Engineer: A tryptophan flanked by a phenylalanine sits in the binding site on our target, the bacterial DNA mismatch endonuclease Vsr. The binder is a 64-residue minibinder that meets it with two helices.

Target: MGAVRGSGNRTTELRLKMALVRSGVRGWTANRSDLPGKPDFYFESARLAVFVDGCFWHGCGKCGHIPKTHQEFWATKIERNRNRHKKVSKLLKIERIRLLRFWEHQLRDDLHRCVRQIVMRLPSK

Starting binder: GSNVELLERNRGEFIQALYEYFGRMYGVDISDPANAAAMARLMARAREAYEDMYEDVKREDAAQ

Modelled complex:
């Protein structure tokens, strides 16, 4: 089950998944490990890759500080994750796949808005 | 690699750090026993995050 590397936050990924199901949003596959960055959700017809990013793992400035113990490890890990994020974005662009990223705190604060942002990027009808 | 050993030797410390982070993120005072149910969920979340991080670091060490 557990994704090799997505957001590092299966609980938050599940929350968005259930919101998509409840809202009747269709046409997605989960955990596409064959695509750059292994998007949490992929909408084939829209060529839209959706990622849910853990606020801790990518250094979100809103959600707090790195831990005081083992600071060198944490700082290095966050920097590697940010760099991988940038590399994934470039690879998706080469593949002409559209990219949408949500922070974990965005799902915490307004899950419905996150679903609306996805729907806006899908074909009508 | 040395990062894998660091995580293995210090598993409890890394889990505790993640637990404290998630407490702040979700607005749960993890020092207050009245929050026991929320605390249990956040600890489970912290353990899961640790395992995901551990596997990621293993891959990073292997790939160099």
């Amino acid at each position: 089950m557990g994704a090799v590397r997505g957001s590092g936050n299966r609980t938050t990924e599940l929350r968005l998944k259930m919101a998509l199901v409840r809202s009747g949003v269709r046409g997605w596959t989960a955990n596409r490990s064959d695509l750059p960055g292994k998007p949490d959700f992929y909408f084939e017809s829209a060529r839209l890759a959706v990622f849910v990013d853990g606020c801790f793992w990518h250094g979100c400035g809103k959600c707090g500080h790195i831990p005081k113990t083992h600071q060198e490890f944490w700082a290095t890990k966050i920097e590697r994750n940010r760099n991988r994020h940038k590399k994934v974005s470039k690879l998706l662009k080469i593949e002409r796949i559209r990219l949408l990223r949500f922070w974990e705190h965005q799902l915490r604060d307004d899950l419905h808005r996150c679903v609306r942002q996805i729907v806006m990027r899908l074909p009508s009808k | 690699g040395s990062n894998v050993e660091l995580l293995e030797r210090n598993r409890g410390e890394f889990i505790q750090a993640l637990y404290e982070y998630f407490g702040r993120m979700y607005g749960v005072d993890i020092s207050d026993p009245a929050n026991a149910a929320a605390m249990a969920r956040l600890m489970a979340r912290a353990r899961e995050a640790y395992e995901d991080m551990y596997e990621d670091v293993k891959r990073e060490d292997a790939a160099q």

The first trial changes the binder's alanine 17 to glutamine. What happens?

Analyst: Every structure and change in binding here is predicted, not measured. Mutated residues belong to the binder, and their partners to the target. Each trial is compared with the parent sequence, the best design so far.

Ala17 rests against Pro67, and the mutation leaves the score about level. Glutamine keeps that contact and adds hydrogen bonds to Thr69 and Trp74, which may only repay the cost of shedding water. The parent sequence stays.

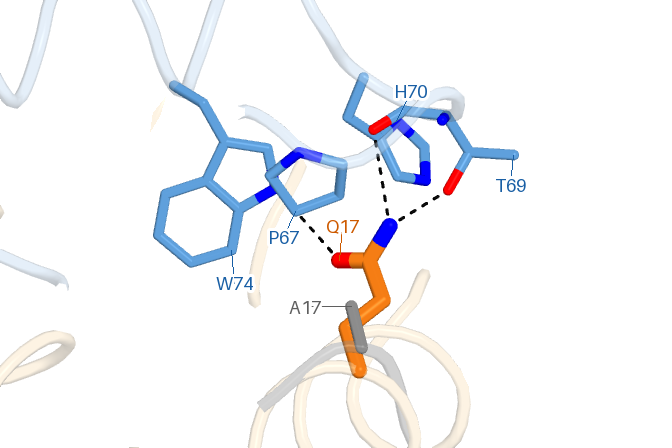
Alanine 17 to glutamine, with the old side chain gray, the new one orange, and target Pro67, Thr69, His70 and Trp74 blue. These views use one predicted model apiece and draw its polar contacts as dashes; a bond that most other predictions lack is treated as absent in the text.

Engineer: What about glutamate 13 to aspartate, leucine 18 to valine and glutamate 60 to aspartate?

Analyst: Glu13 hydrogen-bonds to His70, Leu18 lies against Phe56, Trp57 and Trp74, and Glu60 forms salt bridges with Lys77, Arg80 and Arg84. The variant is comparable by the score and is not kept. Asp13 retains His70, Val18 only Trp57, and Asp60 both arginines. Preserving each residue's chemical character may cushion the shortening.

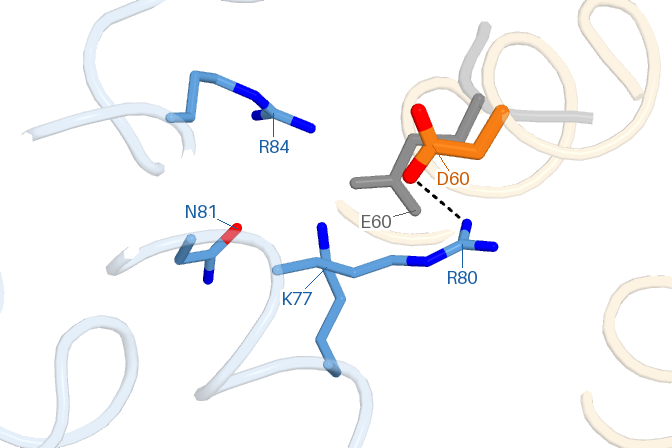
Glutamate 60 to aspartate, near target Lys77, Arg80 and Arg84.

Engineer: And glutamate 13 to lysine, arginine 45 to lysine and arginine 59 to histidine?

Analyst: Glu13 bonds to His70, Arg45 pairs with Glu104, and Arg59 has no lasting partner. The score hardly moves, so the parent sequence stands. Lys13 lets go of His70, His59 stays free, and Lys45 keeps the salt bridge while bonding to Gly8's backbone. Loss and gain may cancel.

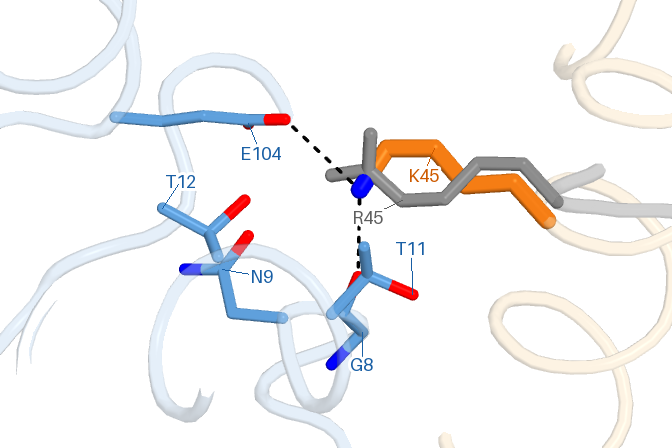
Arginine 45 to lysine, near target Gly8 and Glu104.

Engineer: Next come asparagine 3 to leucine, tyrosine 21 to histidine and methionine 25 to phenylalanine.

Analyst: Asn3 touches Phe73. Tyr21 meets Phe56 and Cys63 and bonds to Phe56's backbone. Met25 lies against Cys55, Glu104 and His105, with a backbone hydrogen bond to Arg108. This variant is superior by the score, and all three mutations enter the parent sequence.

Leu3 stays on Phe73, His21 keeps only the packing against Phe56, and Phe25 extends its packing to Cys63 and Arg108. The broad ring may fill that patch better, though this trial cannot apportion credit.

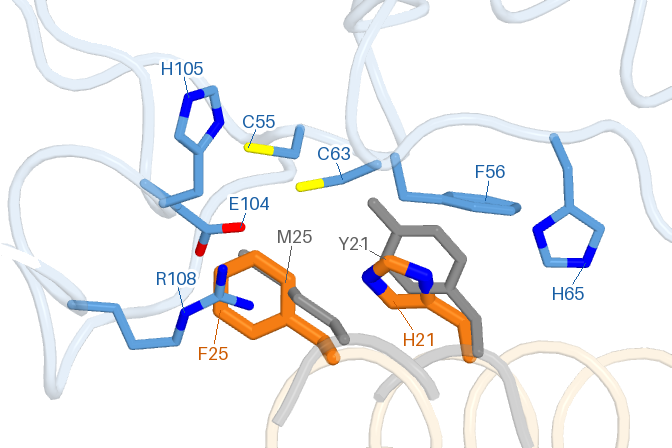
Methionine 25 to phenylalanine and tyrosine 21 to histidine, near target Cys55, Phe56, Cys63, His105 and Arg108.

Engineer: How does arginine 45 to glutamine fare?

Analyst: In the new parent sequence, Arg45 only grazes Asn9 and Thr11. The score is essentially unchanged, and the mutation is dropped. Gln45 just brushes Gly8, so probably little is at stake here.

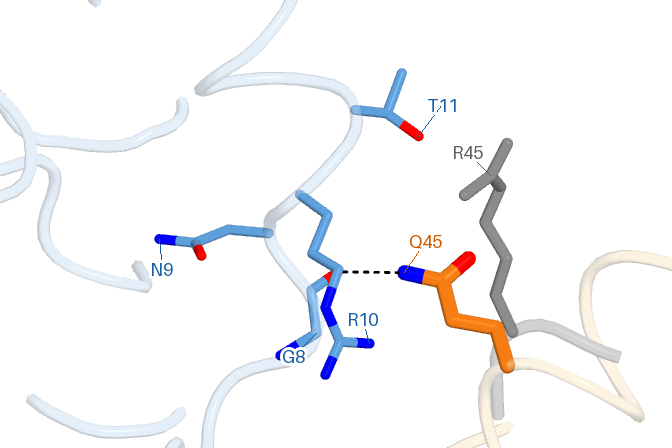
Arginine 45 to glutamine, near target Gly8, Asn9 and Thr11.

Engineer: What of glutamate 48 to glutamine, aspartate 56 to leucine and arginine 59 to leucine?

Analyst: Glu48 pairs with Arg10, and Asp56 with Lys77 and Arg84, while Arg59 is free. The result is inferior by the score. Gln48 has no stable partner, and the leucines merely skim Lys77 and Gly2. Removing acids from a positively charged surface is the likely cost.

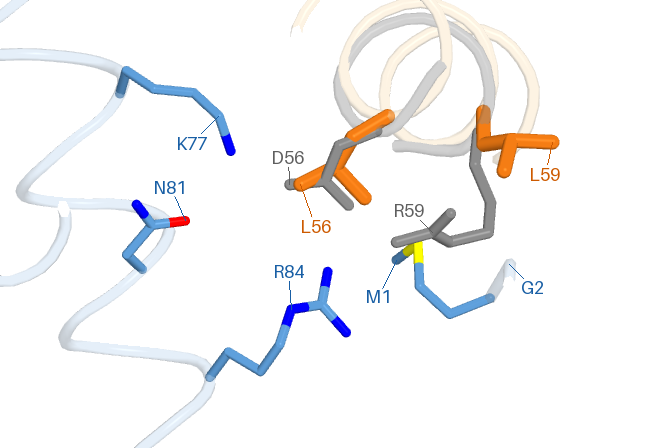
Aspartate 56 to leucine and arginine 59 to leucine, near target Gly2, Lys77 and Arg84.

Engineer: And phenylalanine 14 to lysine?

Analyst: Phe14 nestles among His70, Phe73 and Trp74. By the score, lysine is far inferior. It still reaches Phe73 and Trp74 but loses His70, and the binder's Leu6 and Val57 come off Phe73. A flexible, charged chain seems a poor substitute for a ring in this aromatic cluster.

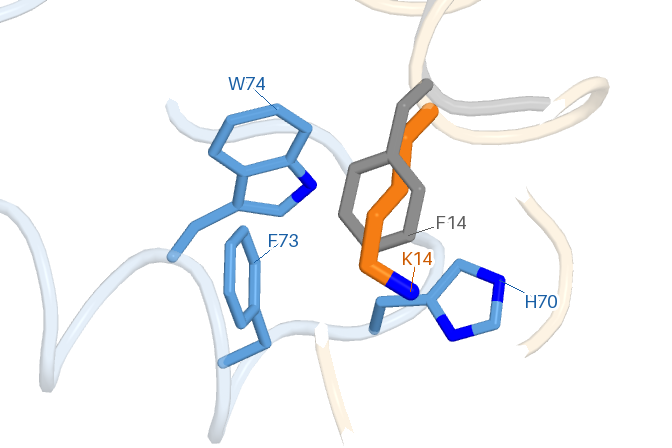
Phenylalanine 14 to lysine, near target His70, Phe73 and Trp74.

Engineer: Suppose the mutation is phenylalanine 25 to methionine.

Analyst: Phe25 covers Cys55, Cys63, Glu104, His105 and Arg108. Going back is inferior by the score. Methionine no longer lies against Cys63 or Arg108. This isolates position 25 and suggests that the ring's wider coverage contributes to the earlier gain.

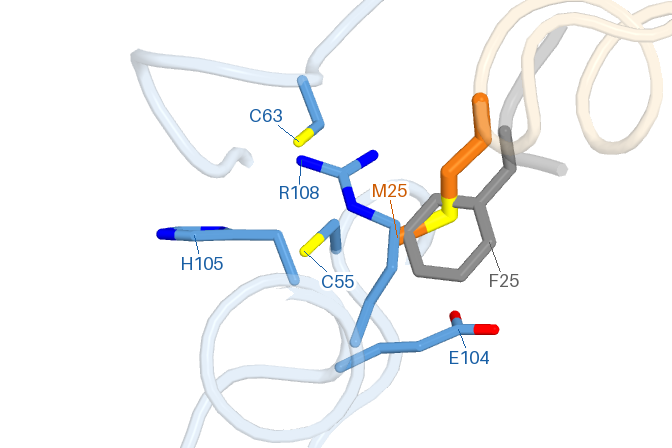
Phenylalanine 25 to methionine, near target Cys55, Cys63, His105 and Arg108.

Engineer: What does leucine 18 to arginine do?

Analyst: Leu18 sits against Phe56, Trp57 and Trp74. Arginine proves far inferior by the score. It keeps the first two, but both it and the binder's Ala17 lose Trp74. Valine makes fewer contacts still and is tolerated in its earlier combination, so burying a charge is the likelier problem.

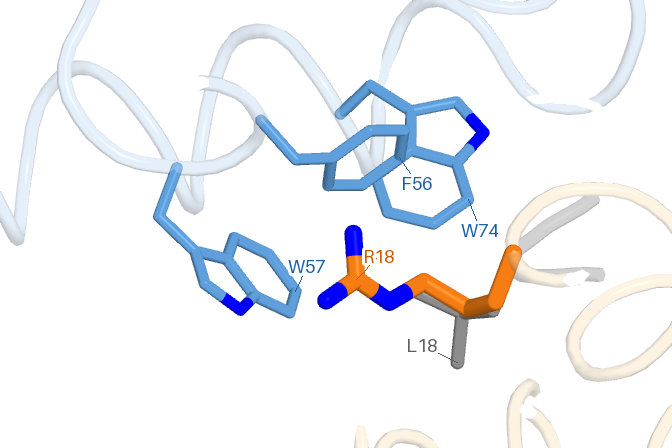
Leucine 18 to arginine, near target Phe56, Trp57 and Trp74.

Engineer: Now glutamate 13 to threonine, phenylalanine 14 to serine and aspartate 61 to alanine.

Analyst: Glu13 bonds to His70, Phe14 occupies the aromatic cluster, and Asp61 pairs with Arg80. The combination is far inferior by the score. The binder cannot be placed reliably, so its new contacts are unknown. Losing the Phe14 ring is a plausible cause, though it is not isolated.

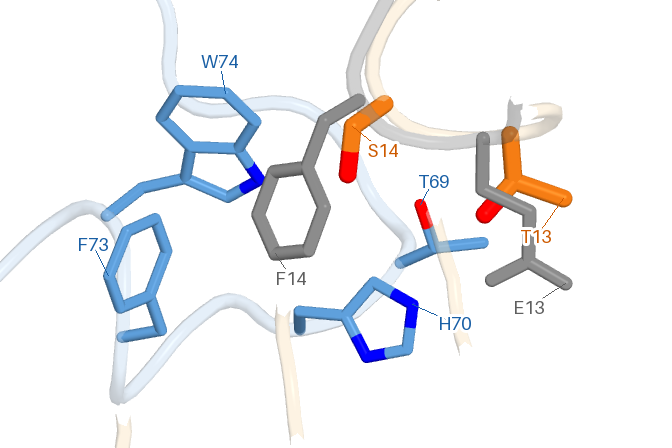
Phenylalanine 14 to serine and glutamate 13 to threonine, with target His70, Phe73 and Trp74.

Engineer: How about glutamate 60 to lysine?

Analyst: Glu60 bridges to Lys77, Arg80 and Arg84. Reversing its charge is inferior by the score. Lys60 sits close to Lys77 and probably repels it, while the binder's Asp56 loses Arg84.

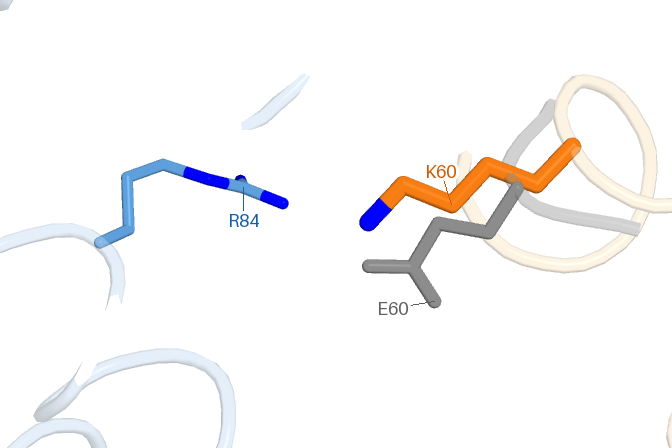
Glutamate 60 to lysine, with target Arg84 and the old binder laid onto the new pose.

Engineer: Then arginine 24 to lysine, arginine 59 to leucine and glutamate 60 to leucine?

Analyst: Arg24 touches and hydrogen-bonds to His65, Arg59 is free, and Glu60 holds its salt bridges. This one comes out far inferior by the score. Lys24 and Leu59 find no lasting partner, and Leu60 just leans on Arg80. The lost polar interactions at positions 24 and 60 may add up.

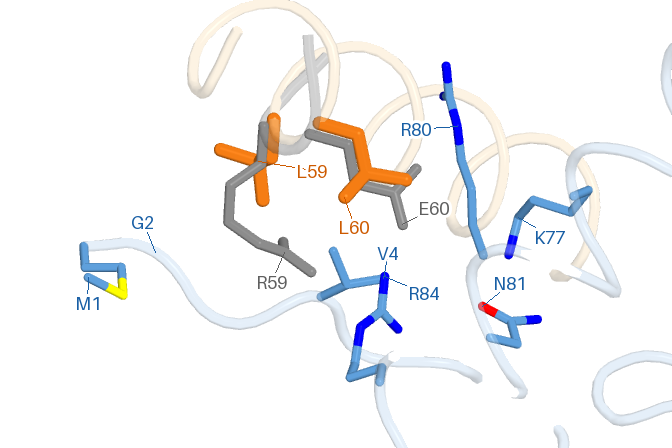
Glutamate 60 to leucine and arginine 59 to leucine, near target Lys77, Arg80 and Arg84.

Engineer: What follows from leucine 3 to tyrosine, methionine 53 to leucine and aspartate 56 to tryptophan?

Analyst: Leu3 touches Phe73, Met53 spans Trp57, Phe73 and Trp74, and Asp56 pairs with Lys77 and Arg84. By the score, the variant is inferior. Tyr3 and Leu53 keep the same partners, while Trp56 spreads over Ala3, Val4, Lys77 and Asn81. Its extra packing may not replace the salt bridges.

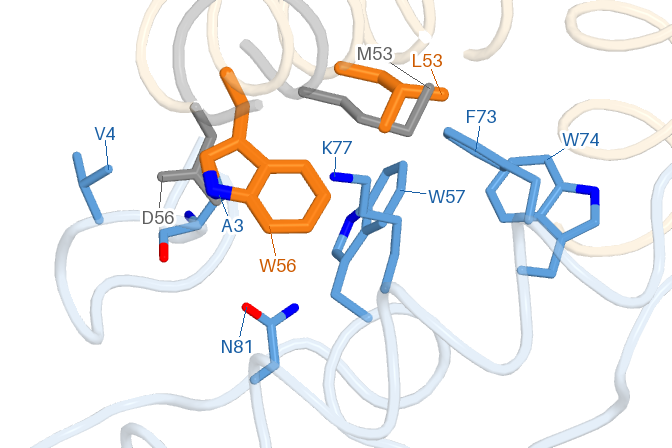
Aspartate 56 to tryptophan and methionine 53 to leucine, near target Val4, Trp57, Trp74 and Lys77.

Engineer: And alanine 17 to lysine, arginine 45 to serine and glutamate 60 to tyrosine?

Analyst: Ala17 fits against Pro67 and Trp74, Arg45 grazes Asn9 and Thr11, and Glu60 engages its basic partners. Together the mutations are far inferior by the score. No trustworthy pose emerges, so contacts cannot explain it, although losing the acid at 60 fits earlier setbacks.

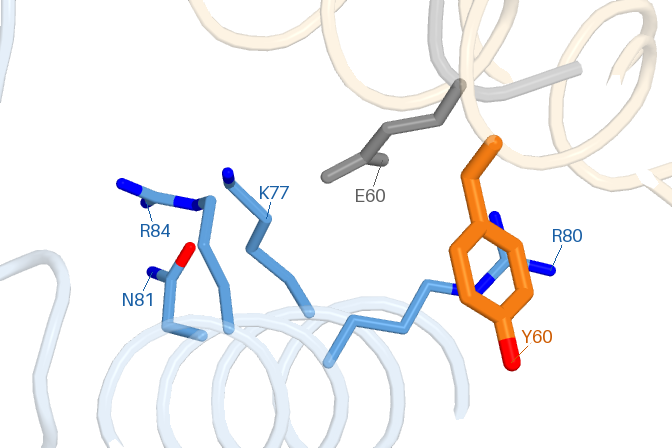
Glutamate 60 to tyrosine, with target Lys77, Arg80 and Arg84.

Engineer: Take phenylalanine 25 to histidine, arginine 45 to glutamine and aspartate 56 to glutamate.

Analyst: Phe25 covers the patch around Cys55, Arg45 hardly reaches the target, and Asp56 pairs with Lys77 and Arg84. The trial is inferior by the score. Glu56 preserves the bridges and Gln45 meets Ser7, but His25 only skims its patch. Since glutamine alone changes little, the smaller, more polar ring is the main suspect.

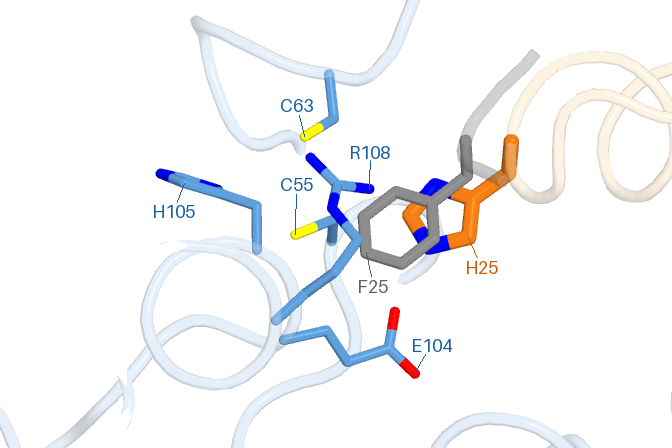
Phenylalanine 25 to histidine, near target Cys55, Cys63, Glu104 and Arg108.

Engineer: What about alanine 17 to methionine, aspartate 52 to glutamine and methionine 53 to valine?

Analyst: Ala17 touches Pro67 and Trp74, Asp52 touches Val4, and Met53 spans Trp57, Phe73 and Trp74. The outcome is far inferior by the score. Gln52 bonds to the backbone of Arg5 and Gly6, but Met17 keeps only Pro67 and Val53 only Trp57. The binder's Leu18 also loses Trp74, and its Asp56 loses the salt bridges. Uncovering Trp74 probably contributes.

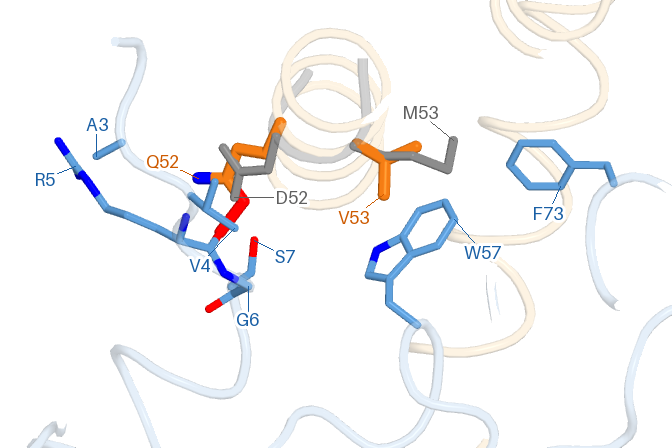
Aspartate 52 to glutamine and methionine 53 to valine, near target Arg5, Gly6, Trp57 and Phe73.

Engineer: And alanine 49 to aspartate?

Analyst: Ala49 scarcely reaches Trp57. Aspartate is superior by the score and joins the parent sequence. It presses against Trp57 and hydrogen-bonds to it, presumably through the indole NH, which likely turns a loose contact into a specific one.

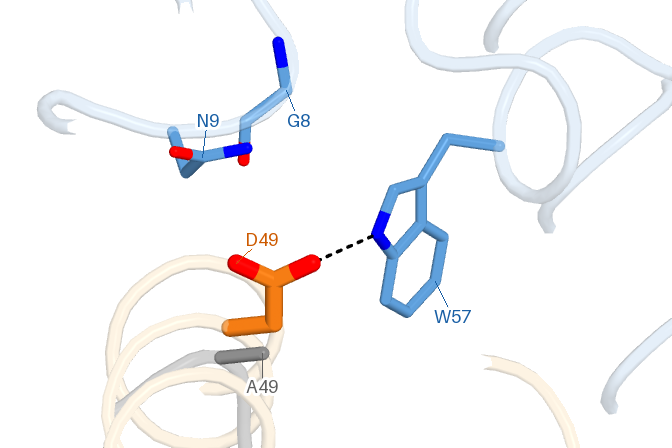
Alanine 49 to aspartate, near target Gly8, Asn9 and Trp57.

Engineer: How does glutamate 13 to aspartate fare on its own?

Analyst: Glu13 still bonds to His70. The shorter acid is inferior by the score. It keeps that bond, but the pose shifts: the binder's Ala17, Leu18 and Tyr26 lose contacts with Pro67, Trp74 and Glu104, respectively. Shorter reach may pull the binder out of position. Earlier combinations tolerate aspartate and even lysine here, so the effect seems to depend on the surrounding sequence.

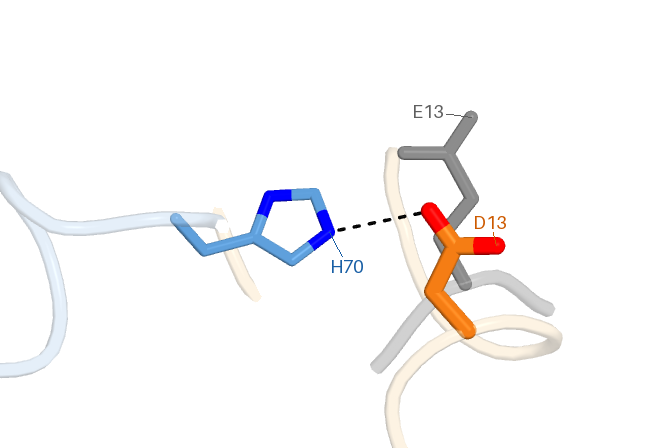
Glutamate 13 to aspartate, near target His70.

Engineer: What of asparagine 10 to leucine?

Analyst: Asn10 rests on His70. Leucine is far inferior by the score. Its placement is too uncertain for contacts to supply a reason.

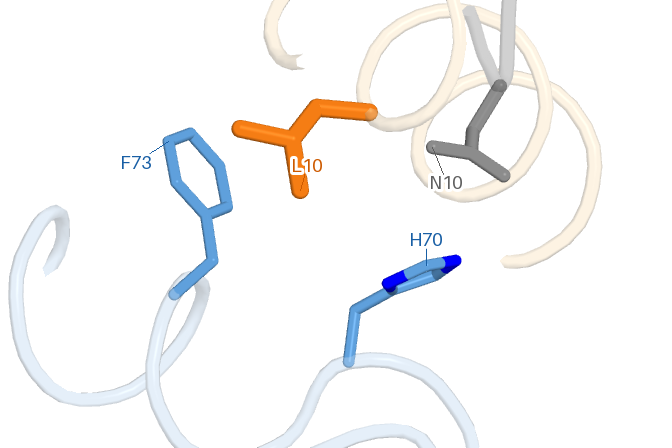
Asparagine 10 to leucine, with target His70 and Phe73 and the variant laid onto the earlier design's pose.

Engineer: Which design ranks highest overall?

Analyst: The one carrying Leu3, His21, Phe25 and Asp49. It is far superior to the start by the score, and its interface is predicted with confidence.

Final binder: GSLVELLERNRGEFIQALYEHFGRFYGVDISDPANAAAMARLMARAREDYEDMYEDVKREDAAQ

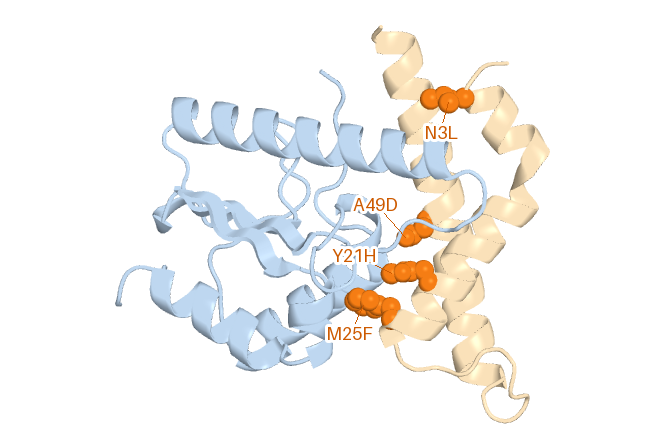
The final complex, with the target pale blue, the binder pale orange, and side chains that differ from the start as orange spheres.

Engineer: So what does this target want from a binder?

Analyst: The predictions favor a nonpolar core, with the binder's Phe14, Leu18 and Met53 against the target's Phe56, Trp57, Phe73 and Trp74. Alanine suffices at binder position 17. They also favor a broad hydrophobic ring at 25, an aspartate at 49 to hydrogen-bond with Trp57, and Asn10 and Glu13 beside the target's His70.

Along the second helix, they favor acids at 48 and 52 facing the target's Arg10, and at 56 and 60 facing Lys77, Arg80 and Arg84, though only 60 is tested alone. They count against positive charge at 14, 18 or 60, leucine at 10, and combinations that trade salt bridges for hydrophobic bulk.